# Mutating a helical minibinder against a Ferroplasma pRiA4b Orf3-like protein

The binder covers two patches on the plasmid pRiA4b Orf3-like domain-containing protein from Ferroplasma. One is a helix and its adjoining loop, with mixed charged and hydrophobic side chains. The other, near the C-terminus, is rich in acidic residues. The binder has 75 residues and meets this surface with two helices.

Target sequence: MFWIQYYYVEEESMQQKKIRIYRFRISMKGRRGIWRKIEIKGDQTFGDLDRMIRISFNLDTFDHLSEFYSGKKWYRSGFGIIKPIGQGEGADLRIDSIGIGTGSKFGYVYDFGSEVHFYITAQQILEEELSDEDFPRVVSENKKKDYYCSDCAASGKKTIASLECYVCSEEMGKSVYLCDKCAESEKHEDHFTGDIME

Starting binder sequence: SNLSKREQLEILQMIRNILHGMQGTLFTQIQGLKAYAKEHGSKAAQEEADRKLEMFREAKRMYFEYKRMRRAVAQ

Predicted starting complex, target first:
């Protein structure tokens, strides 16, 4: 009796590994239809969040400064400057150290010269069992709009585009989209192209 | 090497930004050199534009190799 009950009690009391998970909705200012939901652990940092934002929005991960901020205006409420790859004093702050609760809102600015701003809302805060690394992670994103390759359409084919051709768009006075194969073709080999923002 | 998926994506995004940035810089320089060559009849400016165009084509080819690698990582 006593030794069996003793073993069960000890085994149960030694299992207490929970992590706090923050789910943020992050959207581009001026283009709120472009958004990501990112989950990150409370013991991770704003440097970790910065790195995942840069990846998920196709921002330069090895150039430009960034900063999270709490007010409506960046210059008076910044958490500290973040350097590329999650460095700098702003990067070292833990997610759980600044009083973020469900519904909390704050901002993020990328590239101090061009100022690309994002809105961030803490949609959910969960407690779960400790897991191996899967964090930070993108758990959902905006539905992608289908763009079709103009060259393929001209030949009667319906092909999803991945790029805008800036040269063709300027010539036509409207956006011209291309699939990878058409963008690589001889017709466009000297044309500057770029990923469709989505 | 045993890089995490996140680390692989970070490296690929660095490669993307370098290759796309090179294309953008070279493209701007080529357009400027071509315009100068046309306005002034400069053979030297046209030759430099042609040299940079070869660099642009190489950067663009490498950019599409990067896109193929990214698709393999992302599944």
């Amino acid at each position: 009796m006593f030794w069996i009950q003793y073993y069960y009690v000890e085994e149960e009391s030694m299992q207490q590994k929970k992590i706090r998970i923050y789910r943020f909705r992050i959207s581009m200012k001026g283009r709120r239809g472009i958004w990501r939901k990112i989950e990150i652990k409370g013991d991770q940092t704003f440097g970790d969040l910065d790195r995942m934002i840069r990846i998920s929005f196709n921002l330069d991960t090895f150039d430009h400064l960034s900063e999270f901020y709490s007010g409506k205006k960046w210059y008076r409420s910044g958490f500290g400057i973040i350097k590329p790859i999650g460095q700098g004093e702003g990067a070292d702050l833990r997610i759980d150290s600044i009083g973020i609760g469900t519904g909390s809102k704050f901002g993020y600015v990328y590239d101090f010269g061009s100022e690309v701003h994002f809105y961030i809302t803490a949609q959910q805060i969960l407690e779960e069992e400790l897991s191996d690394e899967d964090f930070p992670r993108v758990v959902s994103e905006n539905k992608k709009k289908d763009y079709y390759c103009s060259d393929c359409a001209a030949s009667g084919k319906k092909t999803i585009a991945s790029l805008e051709c800036y040269v063709c768009s300027e010539e036509m006075g409207k956006s011209v989209y291309l699939c990878d194969k058409c963008a690589e073709s001889e017709k466009h080999e000297d044309h500057f192209t770029g990923d469709i923002m989505e | 090497s045993n890089l995490s998926k996140r680390e692989q994506l970070e490296i690929l995004q660095m490669i993307r930004n370098i290759l796309h940035g090179m294309q953008g810089t070279l493209f701007t320089q080529i357009q400027g050199l071509k315009a100068y060559a046309k306005e002034h009849g400069s053979k030297a400016a046209q030759e430099e534009a042609d040299r940079k165009l070869e660099m642009f084509r190489e950067a663009k080819r490498m950019y599409f190799e990067y896109k193929r690698m990214r698709r393999a990582v992302a599944q």

All structures and binding outcomes here are computed, not measured. Mutated positions belong to the binder, and target residues are labelled as such.

## Round 1: Q to Y at position 23, L to E at position 53

Q23 rests against target F192, and L53 against target D190. In simulations, the variant is predicted to bind less favorably than the starting design, which remains the running best. Y23 adds hydrogen bonding to target T193, but E53 places a negative charge near target D190, and repulsion may outweigh the gain.

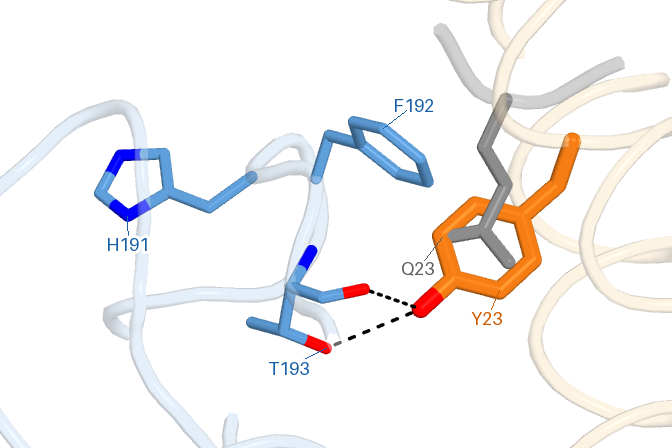
Q to Y at position 23 near target H191, F192 and T193, with the old side chain gray, the new orange and target residues blue. Each close-up shows one of several predicted models, with close polar atoms joined by dashes; the text follows the consensus of the predictions, so the two can differ.

## Round 2: N to S at position 17, K to V at position 67

N17 hydrogen-bonds to target D60, while K67 forms salt bridges with target D180 and D195. These mutations undermine the predicted interaction. S17 shifts to target T61 and F62, and the short, uncharged V67 loses the salt bridges, a plausible but unisolated cause.

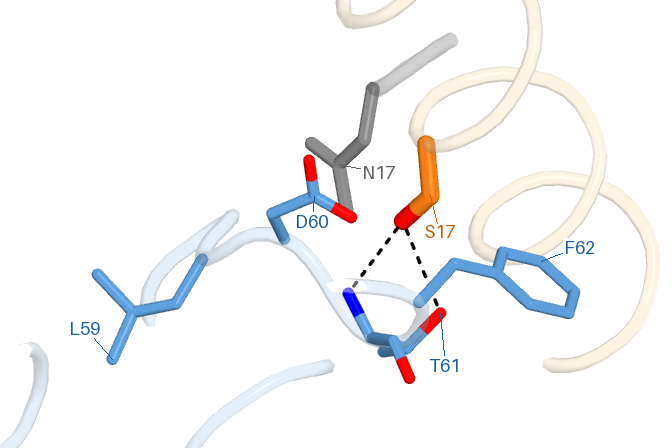
N to S at position 17, with target D60, T61 and F62.

## Round 3: F to I at position 56, R to K at position 68

F56 lies against target D190, H191 and F192, and R68 pairs with target E184. The variant is predicted to be far less able to bind. The model cannot place it reliably, so its contacts offer no explanation.

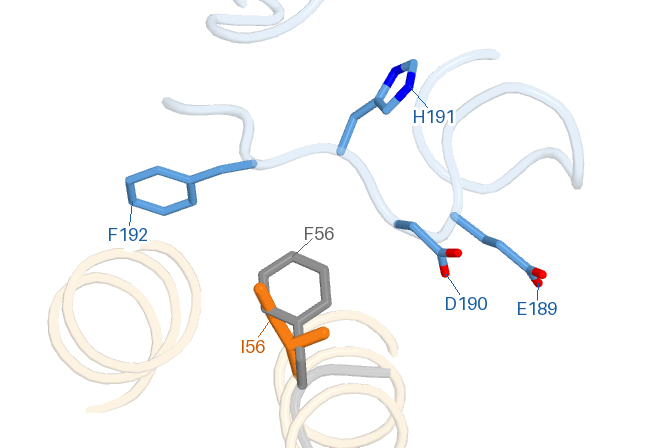
F to I at position 56, overlaid on the earlier pose beside target E189 through F192.

## Round 4: E to Q at position 10

E10 forms a salt bridge with target R51 and touches target I55. In simulations, the variant is predicted to bind about as favorably as the running best and is not retained. Q10 keeps both partners and hydrogen-bonds to the arginine, suggesting that a neutral polar side chain of similar length suffices.

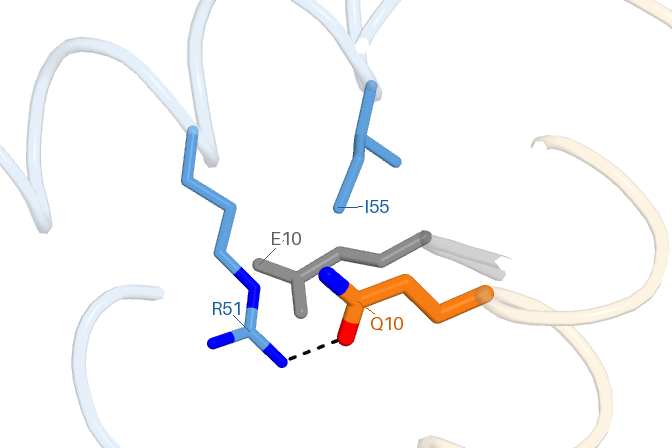
E to Q at position 10, with target R51 and I55.

## Round 5: R to K at position 16, Y to W at position 63

Both original residues engage target D195, R16 through a salt bridge and Y63 through a hydrogen bond. Due to these mutations, the modelled interaction is reinforced, and both carry forward. K16 keeps the bridge, while W63 lies against target L163 and D195. Its larger ring may bury more surface, although the mutations are not tested separately.

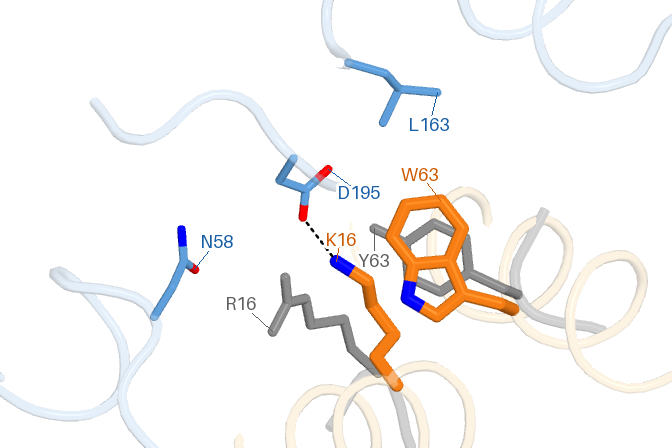
Y to W at position 63 and R to K at position 16, with target N58, L163 and D195.

## Round 6: H to Y at position 40, R to F at position 70

H40 has no consistent target contact, whereas R70 hydrogen-bonds to target N58 and the backbone of target I55. The variant is expected to be better able to bind and becomes the running best. Y40 also lacks a partner and F70 only grazes target I55, so their contacts do not explain the gain.

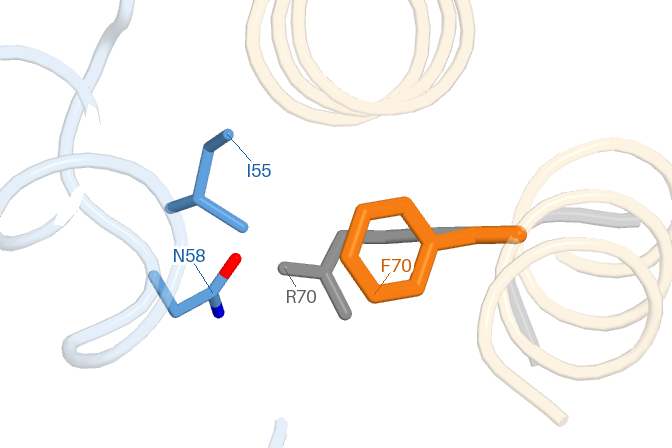
R to F at position 70, with target I55 and N58.

## Round 7: E to W at position 10, M to Y at position 14

E10 now contacts target R51, I55, T61 and F62, and M14 touches target F62. In simulations, the variant is predicted to bind less favorably than the running best. Y14 preserves its contact, but W10 retains only target R51, without the salt bridge. The bulky ring probably fits this partly polar site poorly.

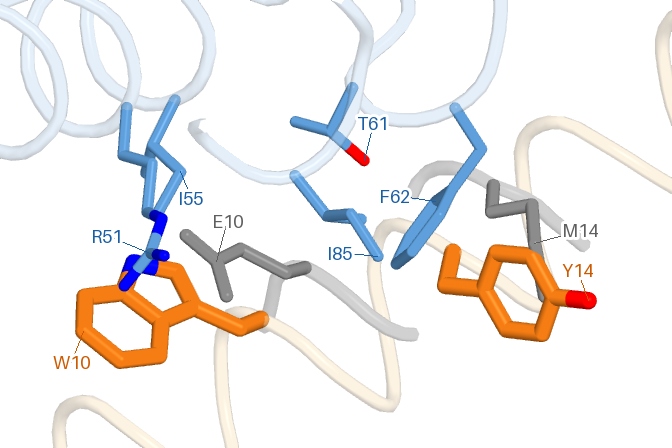
E to W at position 10 and M to Y at position 14, with target R51, I55, T61 and F62.

## Round 8: L to R at position 53

L53, on the second helix, touches target D190. The predicted interaction is essentially undisturbed, and leucine stays. R53 makes the same contact without a salt bridge, so its aliphatic stem may simply substitute for leucine.

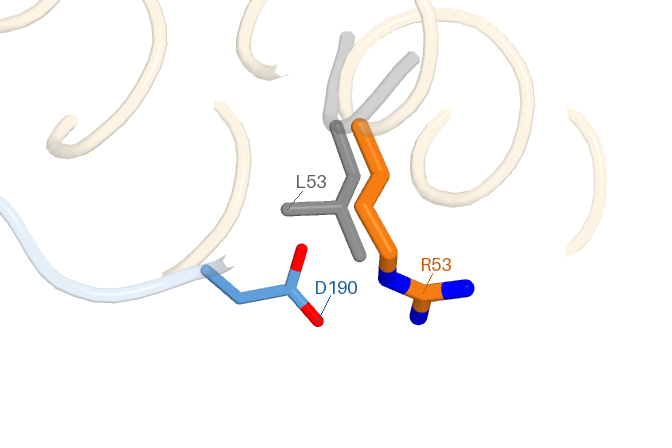
L to R at position 53, with target D190.

## Round 9: L to R at position 53, R to K at position 57

L53 touches target D190, and R57 forms salt bridges with target E189 and D190. The variant is predicted to be about as able to bind and is not retained. R53 takes over the bridges while K57 merely touches target E189, so the changes may cancel.

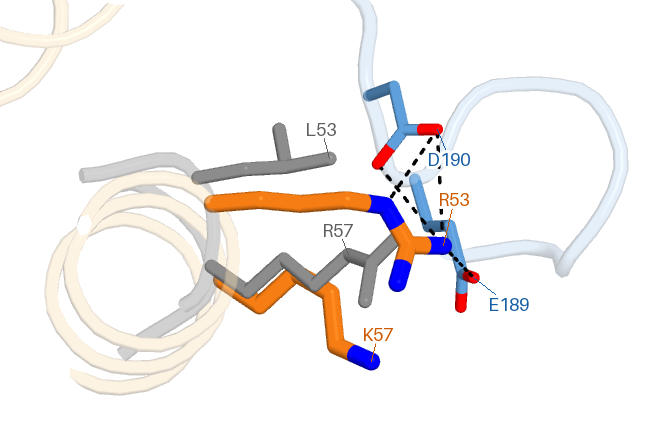
L to R at position 53 and R to K at position 57, with target E189 and D190.

## Round 10: E to H at position 10, I to F at position 11

E10 spans target R51, I55, T61 and F62, while I11 leans on target F62. From simulations of the complex, the variant is expected to bind less favorably than the running best. H10 touches only target R51 and I55, and F11 has no lasting partner. Losing the salt bridge and loop contacts may account for the decline.

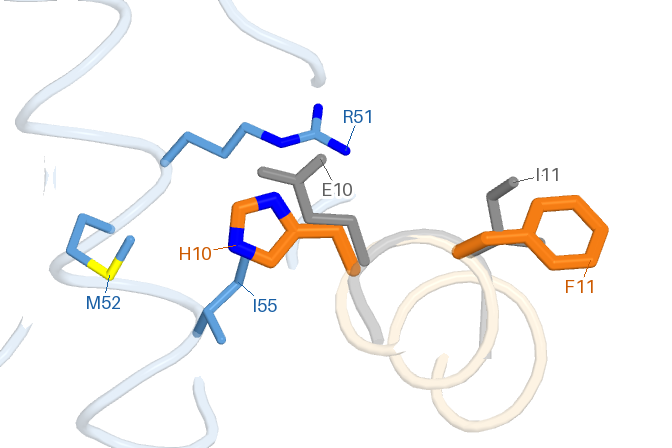
E to H at position 10 and I to F at position 11, with the old binder overlaid on the new pose near target R51, M52 and I55.

## Round 11: E to D at position 7, F to K at position 70

E7 grazes target R51, and F70 grazes target I55. With these mutations, the computed interaction is undermined. This happens although D7 gains a salt bridge to target R51 and K70 a hydrogen bond to target N58. Hydrogen bonding lost at binder E10 and Q13 may offset those additions.

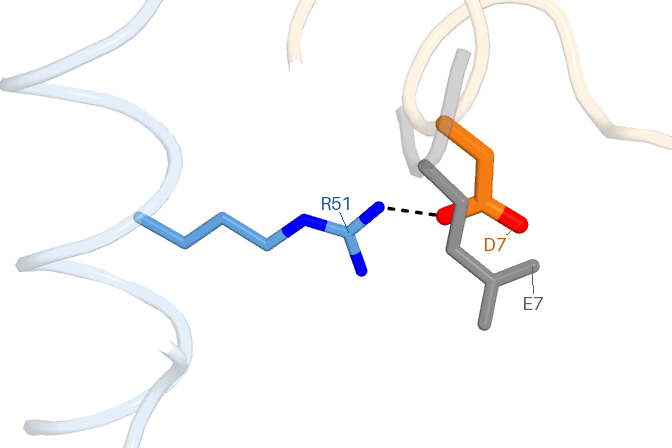
E to D at position 7, with target R51.

## Round 12: K to M at position 16, I to V at position 30

In this comparison, K16 only brushes target N58, and I30 has no stable target contact. The mutations are expected to leave the binder less able to bind. Neither new residue engages the target. Binder Q13 loses contact with target R54 and T61, but the cause is unclear.

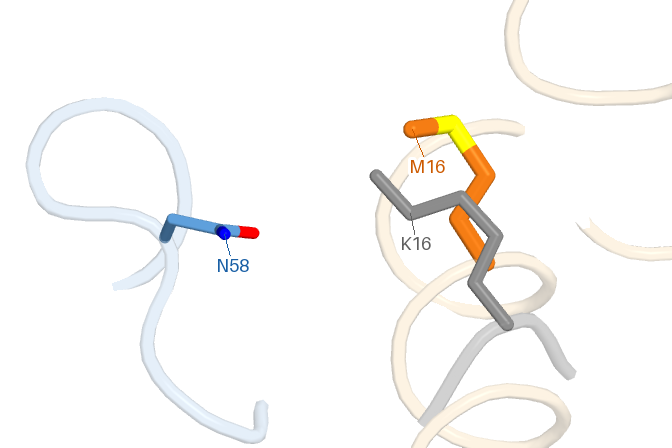
K to M at position 16, with target N58.

## Round 13: R to L at position 6

R6 forms a salt bridge with target D48 but also lies against the positively charged target R51. In simulations, the variant is predicted to bind more favorably than the running best and replaces it. L6 still touches target R51, so relief of charge repulsion probably outweighs the lost bridge.

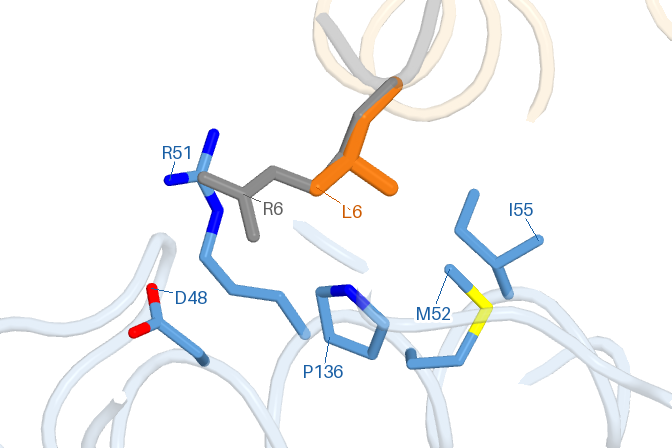
R to L at position 6, with target D48, R51, M52 and I55.

## Round 14: E to D at position 10

E10 pairs with target R51 and lies along target I55, T61 and F62. Due to this mutation, the predicted interaction is severely undermined. D10 keeps the salt bridge but no longer packs against target I55 or T61. Since the charge is unchanged, side-chain length appears critical.

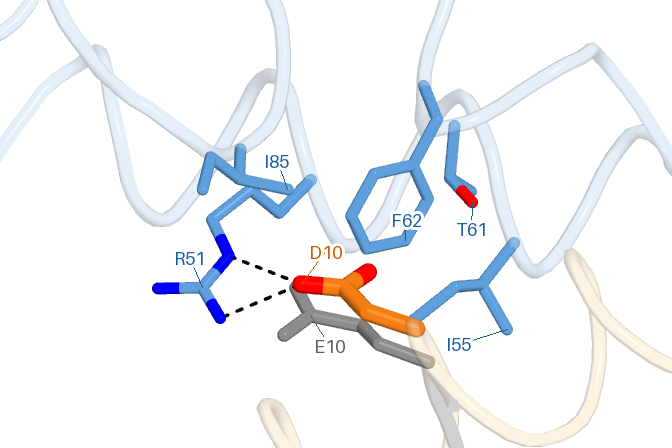
E to D at position 10, with target R51, I55, T61 and F62.

## Round 15: F to W at position 56, W to T at position 63

F56 contacts target D190, H191 and F192, and W63 covers target L163 and G194. The variant is predicted to be less able to bind. W56 keeps the same partners, whereas T63 loses contact. The missing ring at position 63 is a likely cause, though W56 may contribute.

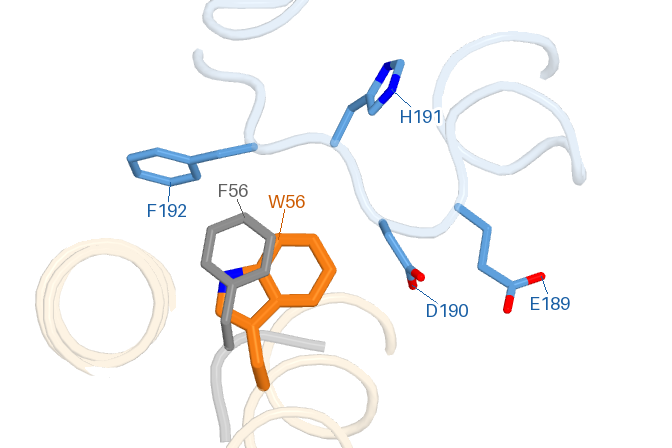
F to W at position 56, with target E189 through F192.

## Round 16: F to M at position 64, R to S at position 71

F64 sits against target L163, D180 and E184, and R71 pairs with target D180. From simulations of the complex, the variant is expected to bind about as favorably as the running best, which stands. The flexible M64 keeps those neighbors and adds target A183. S71 loses the salt bridge, which seems either dispensable or compensated.

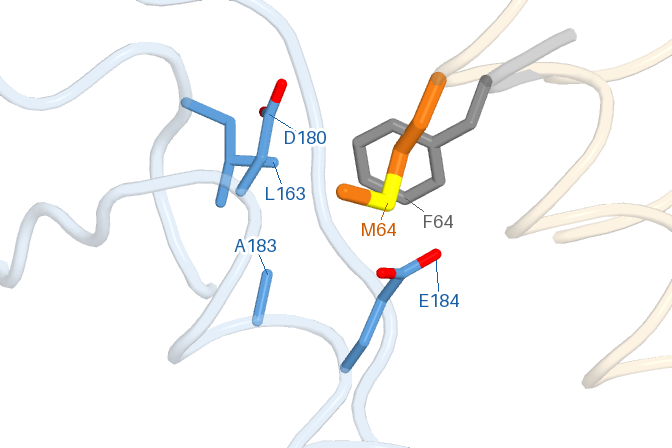
F to M at position 64, with target L163, D180, A183 and E184.

## Round 17: F to L at position 56

F56 rests on the target loop at D190, H191 and F192. The mutation undermines the modelled interaction. L56 reaches only target D190, suggesting that covering this loop takes a broad aromatic ring.

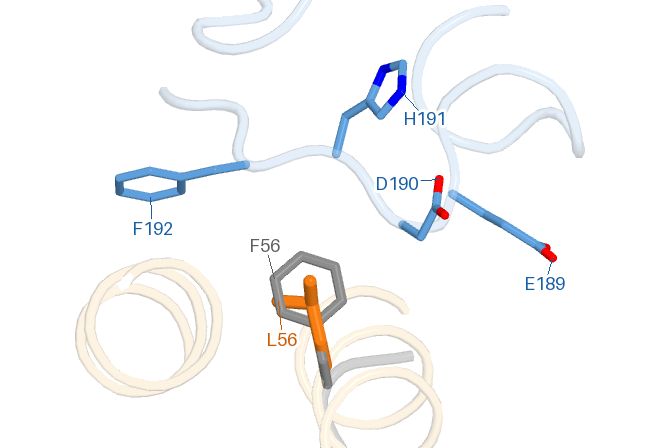
F to L at position 56, with target E189 through F192.

## Round 18: E to K at position 10

E10 links target R51 and I55 with the target loop at T61 and F62. The variant is expected to be far less able to bind. K10 finds no stable partner, and binder L6, L9 and I11 also lose contacts. Repulsion from target R51 plausibly displaces this end of the helix.

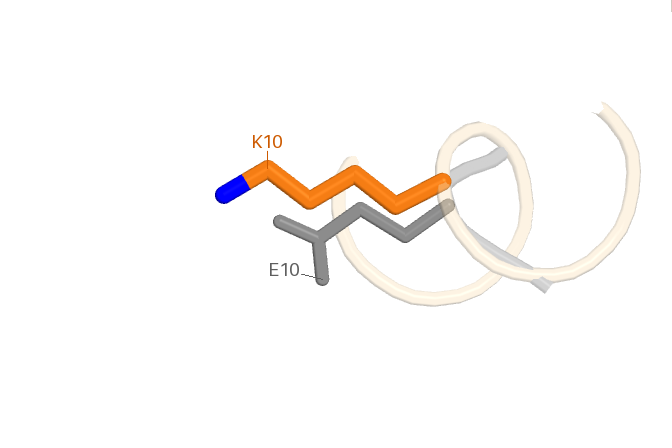
E to K at position 10, with the old binder overlaid on the new pose and no target residue near enough to draw.

## The final design

The overall best comes from round 13 and is predicted to bind far better than the start. It carries R to L at position 6, R to K at position 16, H to Y at position 40, Y to W at position 63 and R to F at position 70.

Final binder sequence: SNLSKLEQLEILQMIKNILHGMQGTLFTQIQGLKAYAKEYGSKAAQEEADRKLEMFREAKRMWFEYKRMFRAVAQ

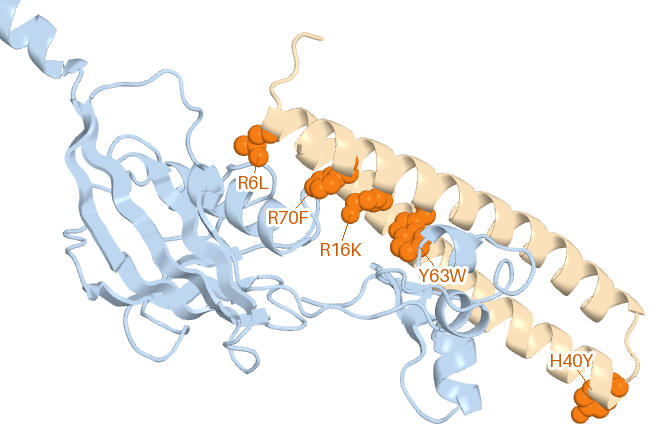
The final complex, with the target pale blue, the binder pale orange and the mutated side chains as orange spheres.

## What this target wants from a binder

On the first helix, the predictions favor glutamate at position 10, long enough to pack against target I55 while bonding to target R51. Glutamine is tolerated in the starting design. Aspartate and lysine are strongly disfavored, and paired mutations that put a ring here also lose ground. Position 6 favors leucine over arginine, so positive charge near target R51 is best avoided.

On the second helix, the predictions favor phenylalanine over smaller aliphatic residues at position 56, against target D190 through F192. Paired mutations point, less certainly, to tryptophan at position 63, lysine at position 67 and no acid at position 53. Arginine is tolerated at position 53, as is methionine at position 64 together with serine at position 71.

Binder Q13, H20 and K60 hydrogen-bond to the target backbone, and binder F27 covers target V167 and F192, but none is tested by mutation. Overall, the predictions favor preserving close packing and avoiding like charges over simply adding polar contacts.